Client: How does a nanobody grip a site that mixes exposed leucines and a tyrosine with charged side chains and bare loop backbone? My target is a cyclin C-terminal domain-containing protein from flowering plants (Mesangiospermae), possibly just one domain of it.

Target: MYMFIVRYLKAAMGNKELENMAFFYAELALVQYSMLVYYPSMTAAAAVYAARCSLGVNPLWSDILEYHTGLAEPQLLDCARRLMSLHSMAPESKQKAVYRKYSNPKLGAVALYSPDKKLLLV

Starting nanobody: QVQLVESGGGLVQAEGSLRLSCLVSGDTFSEAVLGWYRQAPGKQREFVARIFANGTILYADSVRGRFTISKDNSKKTLYLQMGSLQPEDTAVYYCRLVYGGNYWGQGTQVTVSS

The two are predicted to dock like this:
């Protein structure tokens, strides 16, 4: 999963804030048994997509990202919604290790951004 | 519909102080991540300070100890108190709001003379 995220962020020329946000979503997924229904490449692409949604980075999904992932934006939505749901529940979760890690200033405190409510509503 | 309007910029002597304000329209202010960035001529826009909804604050190393970010939710206003100003702080200062989207103000000029 991490190698896919690195590849996708390099292709999209993501900054450090976006990188930290994508890894936050990826680590949220790693501690959830229910996320095993997705291939690691799908979860990685959805993590990058979810990060772009939460940071308001436009376009949310580019031709470059579609080319490198082999995935169009509609194919990511189910996985991305699950990641966003995990983020929205993370402050009240029994397992707070990932949330606390990414609330640290060393990682840009990216967990403290609000989950994208538009993605959650669909 | 989110609009950000910076004010408080101007000309100040080195070692002086300024306070920037950013008035935000709309109803997302209290839940948003808010920040200040700056852009000197010929340089890329750089991060200055950020305040999260829960009150967590980040500063760029170059301003830590000299600048203070704060906000007033009731006035929907973000502040940057700038002290011990140096000529290197000369830039256009922008406020930023992140909540579902990514929004920027028009900027306010800060000029620090030696």
């Amino acid at each position: 999963m991490y190698m896919f995220i690195v590849r996708y962020l390099k292709a999209a020329m993501g900054n450090k804030e976006l990188e930290n946000m994508a890894f936050f979503y990826a680590e949220l997924a790693l501690v959830q048994y229910s996320m095993l229904v997705y291939y690691p490449s799908m979860t990685a692409a959805a993590a990058v997509y979810a990060a772009r949604c939460s940071l308001g980075v436009n376009p949310l999904w580019s031709d470059i990202l579609e080319y490198h992932t082999g995935l169009a934006e509609p194919q990511l939505l189910d996985c991305a919604r699950r990641l966003m749901s995990l983020h929205s529940m993370a402050p009240e979760s029994k397992q707070k290790a990932v949330y606390r890690k990414y609330s640290n200033p060393k990682l840009g405190a990216v967990a403290l951004y609000s989950p994208d409510k538009k993605l959650l509503l669909v | 519909q989110v609009q950000l309007v910076e004010s408080g910029g101007g000309l100040v002597q080195a070692e002086g102080s300024l306070r920037l304000s950013c008035l935000v329209s709309g109803d997302t202010f209290s839940e948003a991540v808010l920040g200040w960035y700056r852009q000197a001529p010929g340089k890329q826009r750089e991060f200055v300070a950020r305040i999260f909804a829960n009150g967590t604050i980040l500063y760029a190393d170059s301003v830590r100890g000299r600048f203070t970010i704060s906000k007033d939710n009731s006035k929907k206003t973000l502040y940057l108190q700038m002290g011990s100003l140096q000529p290197e702080d000369t830039a256009v200062y922008y406020c930023r709001l992140v909540y579902g989207g990514n929004y920027w103000g028009q900027g306010t000029q800060v000029t620090v003379s030696s």

Consultant: It has to cover the nonpolar surface while giving partners to any polar groups it shields from water. The structures and outcomes here are model predictions, so experiments might show something different. Numbering runs sequentially along each chain, with no antibody scheme. Each candidate makes one substitution in the nanobody and is compared with the parent, the best design up to that point.

Client: What does Gly101Ile do in CDR3?

Consultant: It ranks about level with the parent, which stays. Glycine only grazes target Gly56, and isoleucine finds no lasting contact, so the added bulk apparently has nothing to cover. Elsewhere, binder Arg96 gains a hydrogen bond to the target's Leu55 backbone, while binder Glu31 loses its salt bridge to target Lys117.

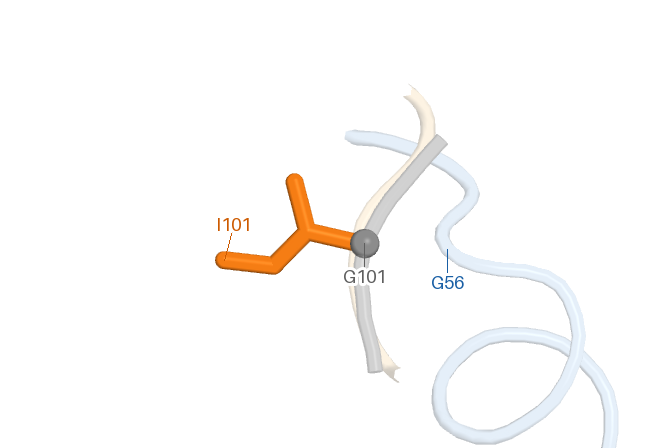
Gly101Ile near Gly56, with the old side chain gray, the new one orange and target residues blue. Throughout, dashed lines are the polar contacts of just the one model drawn; the discussion ignores those that don't recur across predictions.

Client: And Leu58Asn, in CDR2?

Consultant: That is predicted to bind more weakly. Leucine rests against target Pro105 and Gly108, whereas asparagine reaches only the proline. A polar amide is probably a poor cover for this stretch of loop.

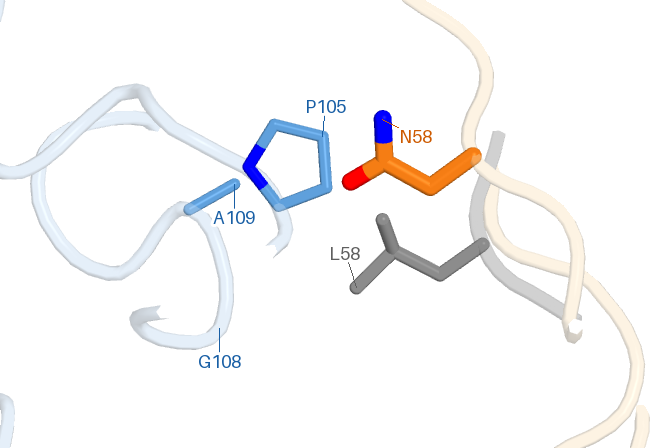
Leu58Asn beside target Pro105, Gly108 and Ala109.

Client: What about Phe52Val, also in CDR2?

Consultant: It scores below the parent. The phenyl ring spans target Ala109, Leu112 and Tyr113, but valine touches only Leu112. Binder Thr56 also loses contact with that leucine, and the Glu31 salt bridge goes. Valine seems too short for the patch.

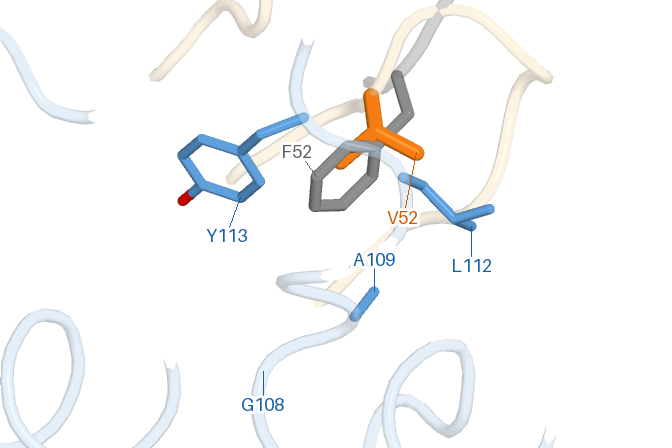
Phe52Val with target Ala109, Leu112 and Tyr113.

Client: How does Asn102Asp fare in CDR3?

Consultant: It is computed to be unfavorable. Both side chains lie against target Gly56, but binder Arg96 loses its salt bridge to target Glu17. The new negative charge may distract that arginine, although the local contacts don't settle the cause.

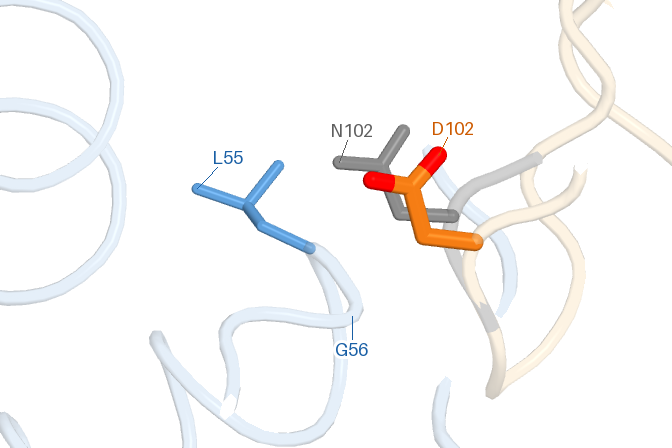
Asn102Asp beside target Leu55 and Gly56.

Client: Suppose we take Leu58Tyr?

Consultant: It ranks far lower. Tyrosine keeps target Pro105 but trades Gly108 for Ala109, and binder Arg50 loses its salt bridge to target Glu17. The large ring may shift CDR2. Taken with the asparagine result, this suggests that leucine suits the spot in both size and chemistry.

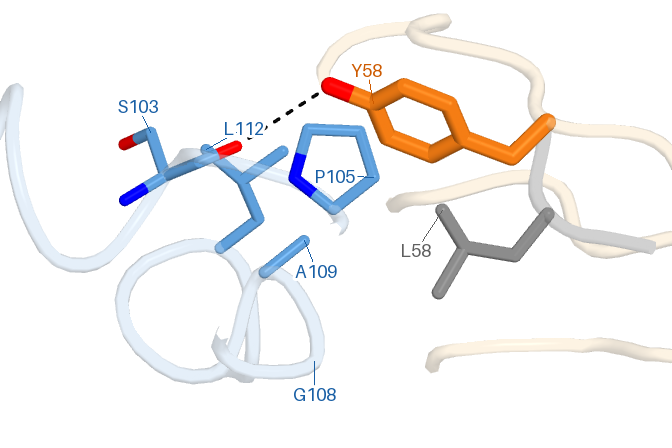
Leu58Tyr among target Pro105, Gly108, Ala109 and Leu112.

Client: And Phe52Ile?

Consultant: This is expected to reduce affinity sharply. Isoleucine holds target Leu112 and Tyr113 but misses Ala109, and the same Thr56 and Glu31 contacts disappear as with valine. Being hydrophobic is apparently not enough. The contacts don't explain why it suffers more than valine.

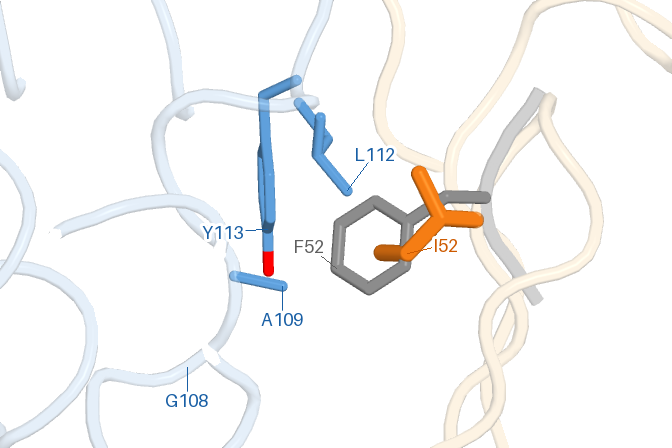
Phe52Ile facing target Ala109, Leu112 and Tyr113.

Client: What happens with Phe52Ala?

Consultant: It scores far below the parent, and the complex can't be modelled with confidence. I can't assign new contacts, but a methyl group could hardly replace a ring that covers three target residues.

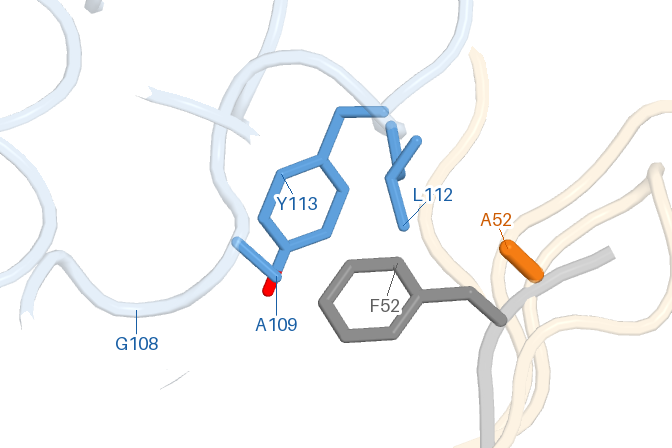
Phe52Ala with target Gly108, Ala109, Leu112 and Tyr113.

Client: How about Arg50Phe, in CDR2?

Consultant: Binding is predicted to be much weaker. Arginine forms a salt bridge with target Glu17 and a hydrogen bond with Tyr113. Phenylalanine can make neither and merely brushes the tyrosine, while binder Leu58 slips off target Gly108. This position appears to need arginine's charge and hydrogen-bond donors.

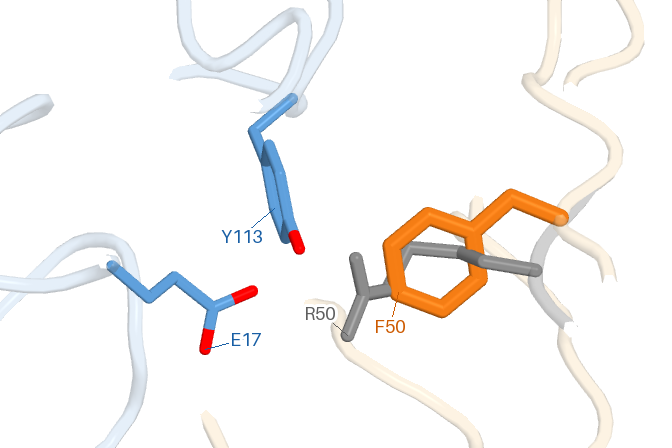
Arg50Phe opposite target Glu17 and Tyr113.

Client: What does Gly100Ser do in CDR3?

Consultant: It ranks higher and becomes the parent. Glycine has only glancing contact with target Cys53, Gly56 and Asp116. Serine hydrogen-bonds to the backbone of target Lys117, and its own backbone bonds to Lys118, which plausibly anchors the loop. Arg96 gains the Leu55 bond and Glu31 loses its salt bridge, but both also happen with Gly101Ile, so serine's own bonds are the likelier explanation.

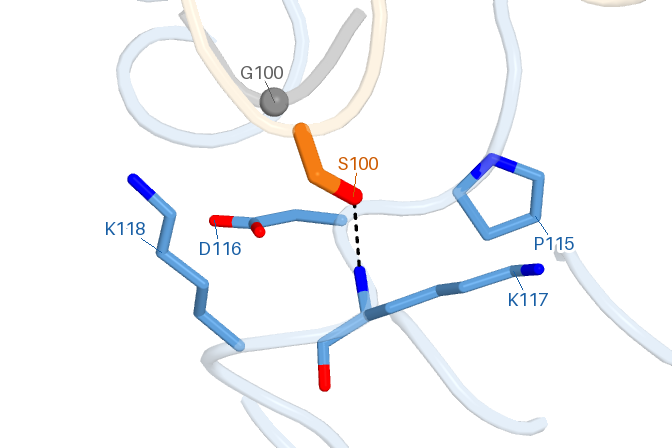
Gly100Ser beside target Asp116, Lys117 and Lys118.

Client: With Ser100 in place, what does Phe52Val do?

Consultant: It is again computed to be unfavorable. Valine keeps only target Leu112 of the ring's three partners. Binder Arg50 now leans on target Tyr113, but Thr56 loses Leu112 and Arg96 loses its Leu55 bond. The CDR3 change does not seem to make the ring dispensable.

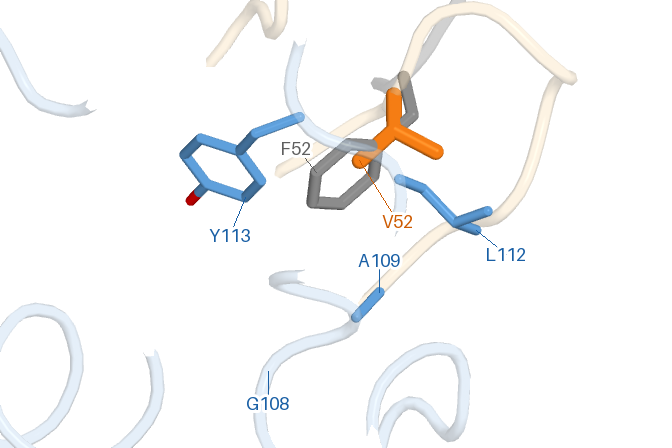
Phe52Val in the Ser100 parent, with target Ala109, Leu112 and Tyr113.

Client: And Tyr99Phe, in CDR3?

Consultant: Predicted affinity is essentially unchanged, so the parent keeps tyrosine. Either ring lies against target Ser114 and Lys117, and only the hydrogen bond to that lysine is lost. The hydroxyl seems to add little, perhaps because water serves the lysine just as well.

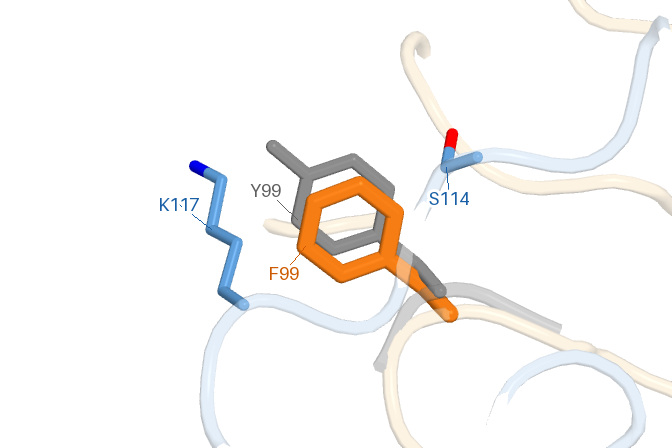
Tyr99Phe against target Ser114 and Lys117.

Client: What about Phe52Asp?

Consultant: It ranks far below the parent, with no reliable bound arrangement to inspect. Presumably it both uncovers the target's Ala109, Leu112 and Tyr113 and brings a charge to a largely nonpolar patch.

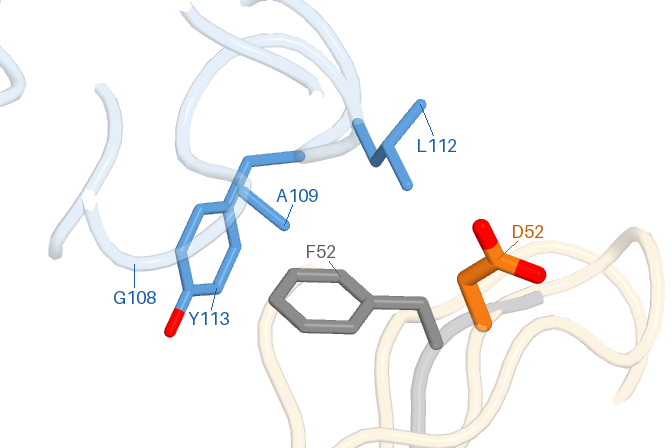
Phe52Asp near target Ala109, Leu112 and Tyr113.

Client: How does Ser100Arg compare?

Consultant: It is expected to reduce affinity. Arginine lies against target Lys117, placing two positive charges close together, and serine's bonds to Lys117 and Lys118 vanish. Arg96 also loses its Leu55 bond. Repulsion and lost hydrogen bonding may both contribute.

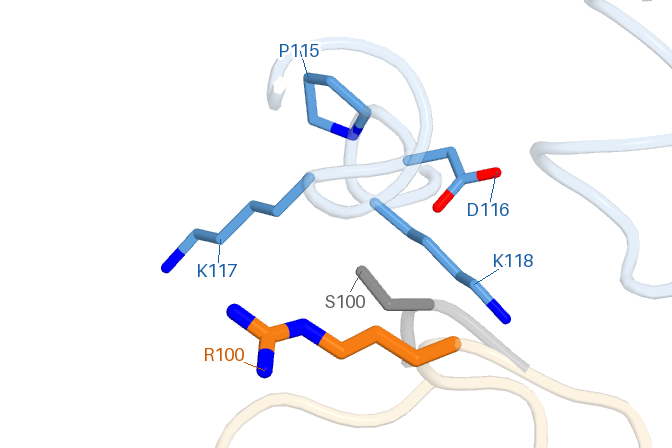
Ser100Arg next to target Asp116, Lys117 and Lys118.

Client: And Ser100Val?

Consultant: That scores below the parent too. Valine touches target Lys117 but makes neither of serine's hydrogen bonds, and the bond from Arg96 to Leu55 is gone again. Since valine is uncharged, losing the polar contacts appears to be costly even without repulsion.

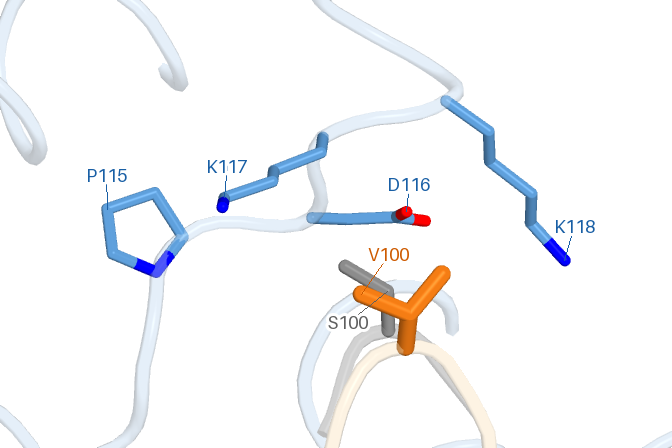
Ser100Val alongside target Lys117 and Lys118.

Client: What does Asn54Leu do in CDR2?

Consultant: It is computed to be strongly unfavorable. In this parent, asparagine only skims target Leu112, and leucine makes no stable contact. In CDR3, Arg96 loses its bond to target Leu55 and Ser100 its bond to Lys118. Asparagine may support the CDR2 turn, but its direct contacts don't account for so large a drop.

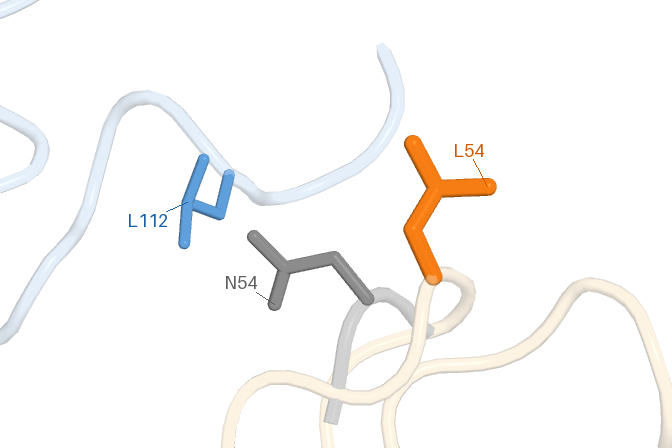
Asn54Leu near target Leu112.

Client: How about Val33Ile, in CDR1?

Consultant: The candidate is predicted to bind far more weakly. Both side chains sit against target Tyr113, yet three CDR3 contacts disappear: Arg96 to the target's Leu55 backbone, Tyr99 to its Ser114, and Ser100 to its Lys117 backbone. I infer a tight space where one extra carbon disturbs the neighboring loop.

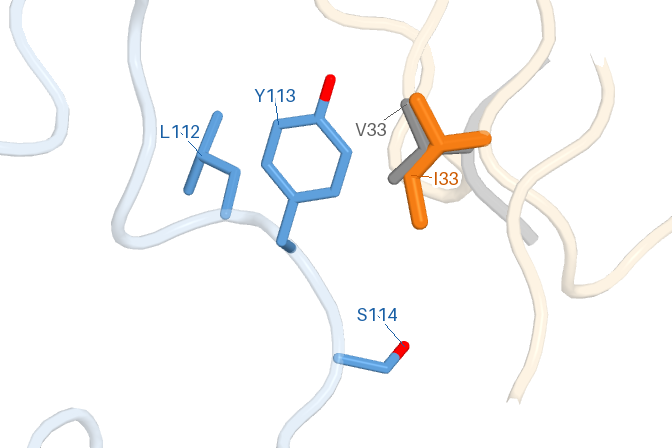
Val33Ile with target Leu112, Tyr113 and Ser114.

Client: And Ser100Asp?

Consultant: It ranks roughly level, so serine stays. Aspartate hydrogen-bonds to the backbone of target Lys117 and Lys118 and rests against the latter, but it also comes close to the negative Asp116. Those effects may cancel. Across this position, short side chains that bond to the target backbone seem to do best.

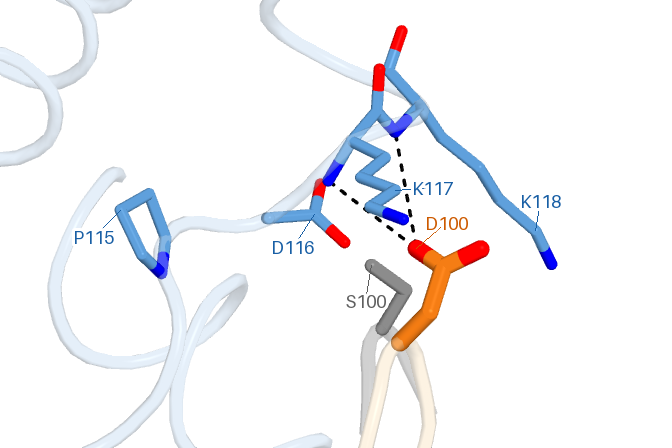
Ser100Asp among target Asp116, Lys117 and Lys118.

Client: What happens with Val98Asn, in CDR3?

Consultant: It is expected to enhance affinity, and it joins Ser100 in the parent. Valine touches target Leu55 and Tyr113. Asparagine keeps the tyrosine contact and hydrogen-bonds to the backbone of target Ser54. Binder Asn102 goes from simply touching target Gly56 to bonding with the Leu55 and Gly56 backbone, and Arg96 gains a bond to Tyr113. The new network apparently outweighs losing Arg96's salt bridge to Glu17 and Ser100's bond to Lys118.

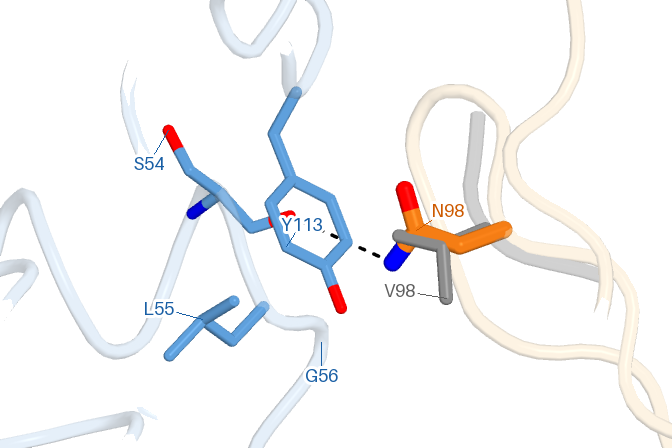
Val98Asn with target Ser54, Leu55, Gly56 and Tyr113.

Client: With Asn98 in place, what does Phe52Ile do?

Consultant: It scores far below the parent, and this time the binding geometry is too uncertain to give contacts. The extra CDR3 bonds apparently can't make up for removing the ring from target Ala109, Leu112 and Tyr113.

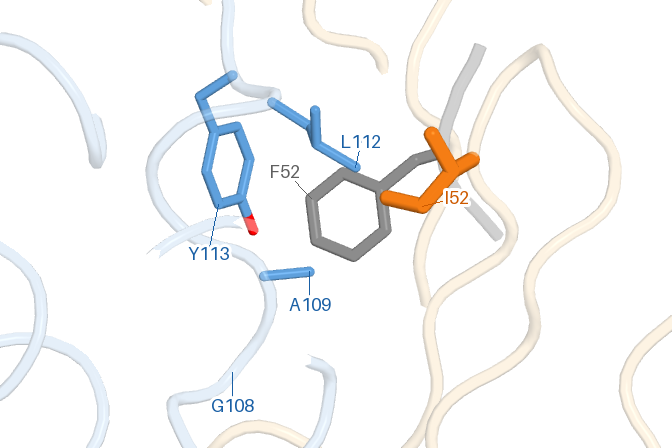
Phe52Ile in the Asn98 and Ser100 parent, near target Ala109, Leu112 and Tyr113.

Client: Which design comes out on top?

Consultant: Val98Asn+Gly100Ser, which ranks higher than the starting nanobody and has a confidently predicted interface.

Final nanobody: QVQLVESGGGLVQAEGSLRLSCLVSGDTFSEAVLGWYRQAPGKQREFVARIFANGTILYADSVRGRFTISKDNSKKTLYLQMGSLQPEDTAVYYCRLNYSGNYWGQGTQVTVSS

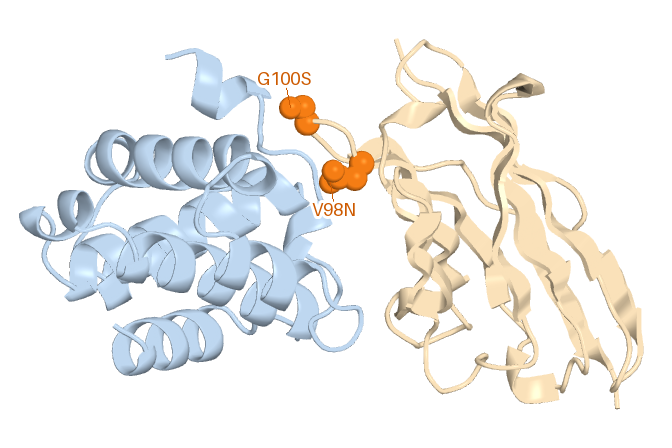
The whole final complex, with the target pale blue, the binder pale orange and the side chains changed from the start as orange spheres.

Client: So what does this target want from a binder?

Consultant: The predictions favor close-fitting nonpolar contacts from CDR1 and CDR2, and hydrogen bonds from CDR3. Binder Phe52 covers target Ala109, Leu112 and Tyr113, with Thr56 alongside on Leu112, and every replacement tried for that ring ranks lower. Binder Leu58 suits target Pro105 and Gly108, the compact Val33 fits against Tyr113, and Arg50 supplies a positive partner for Glu17 while bonding to Tyr113.

In CDR3, they favor short polar side chains that reach the target backbone: Asn98 to Ser54, Asn102 to Leu55 and Gly56, and Ser100 to Lys117, with a further bond to the target's Asp116 in the final model. Binder Arg96 bonds to target Leu55 and Tyr113, and position 99 accepts tyrosine or phenylalanine against target Lys117.

They argue against shrinking or charging binder position 52, enlarging 33, putting an amide or a bulky ring at 58, and replacing Arg50 or Asn54 with a hydrophobe. They also disfavor aspartate at 102, and a positive or nonpolar side chain at 100.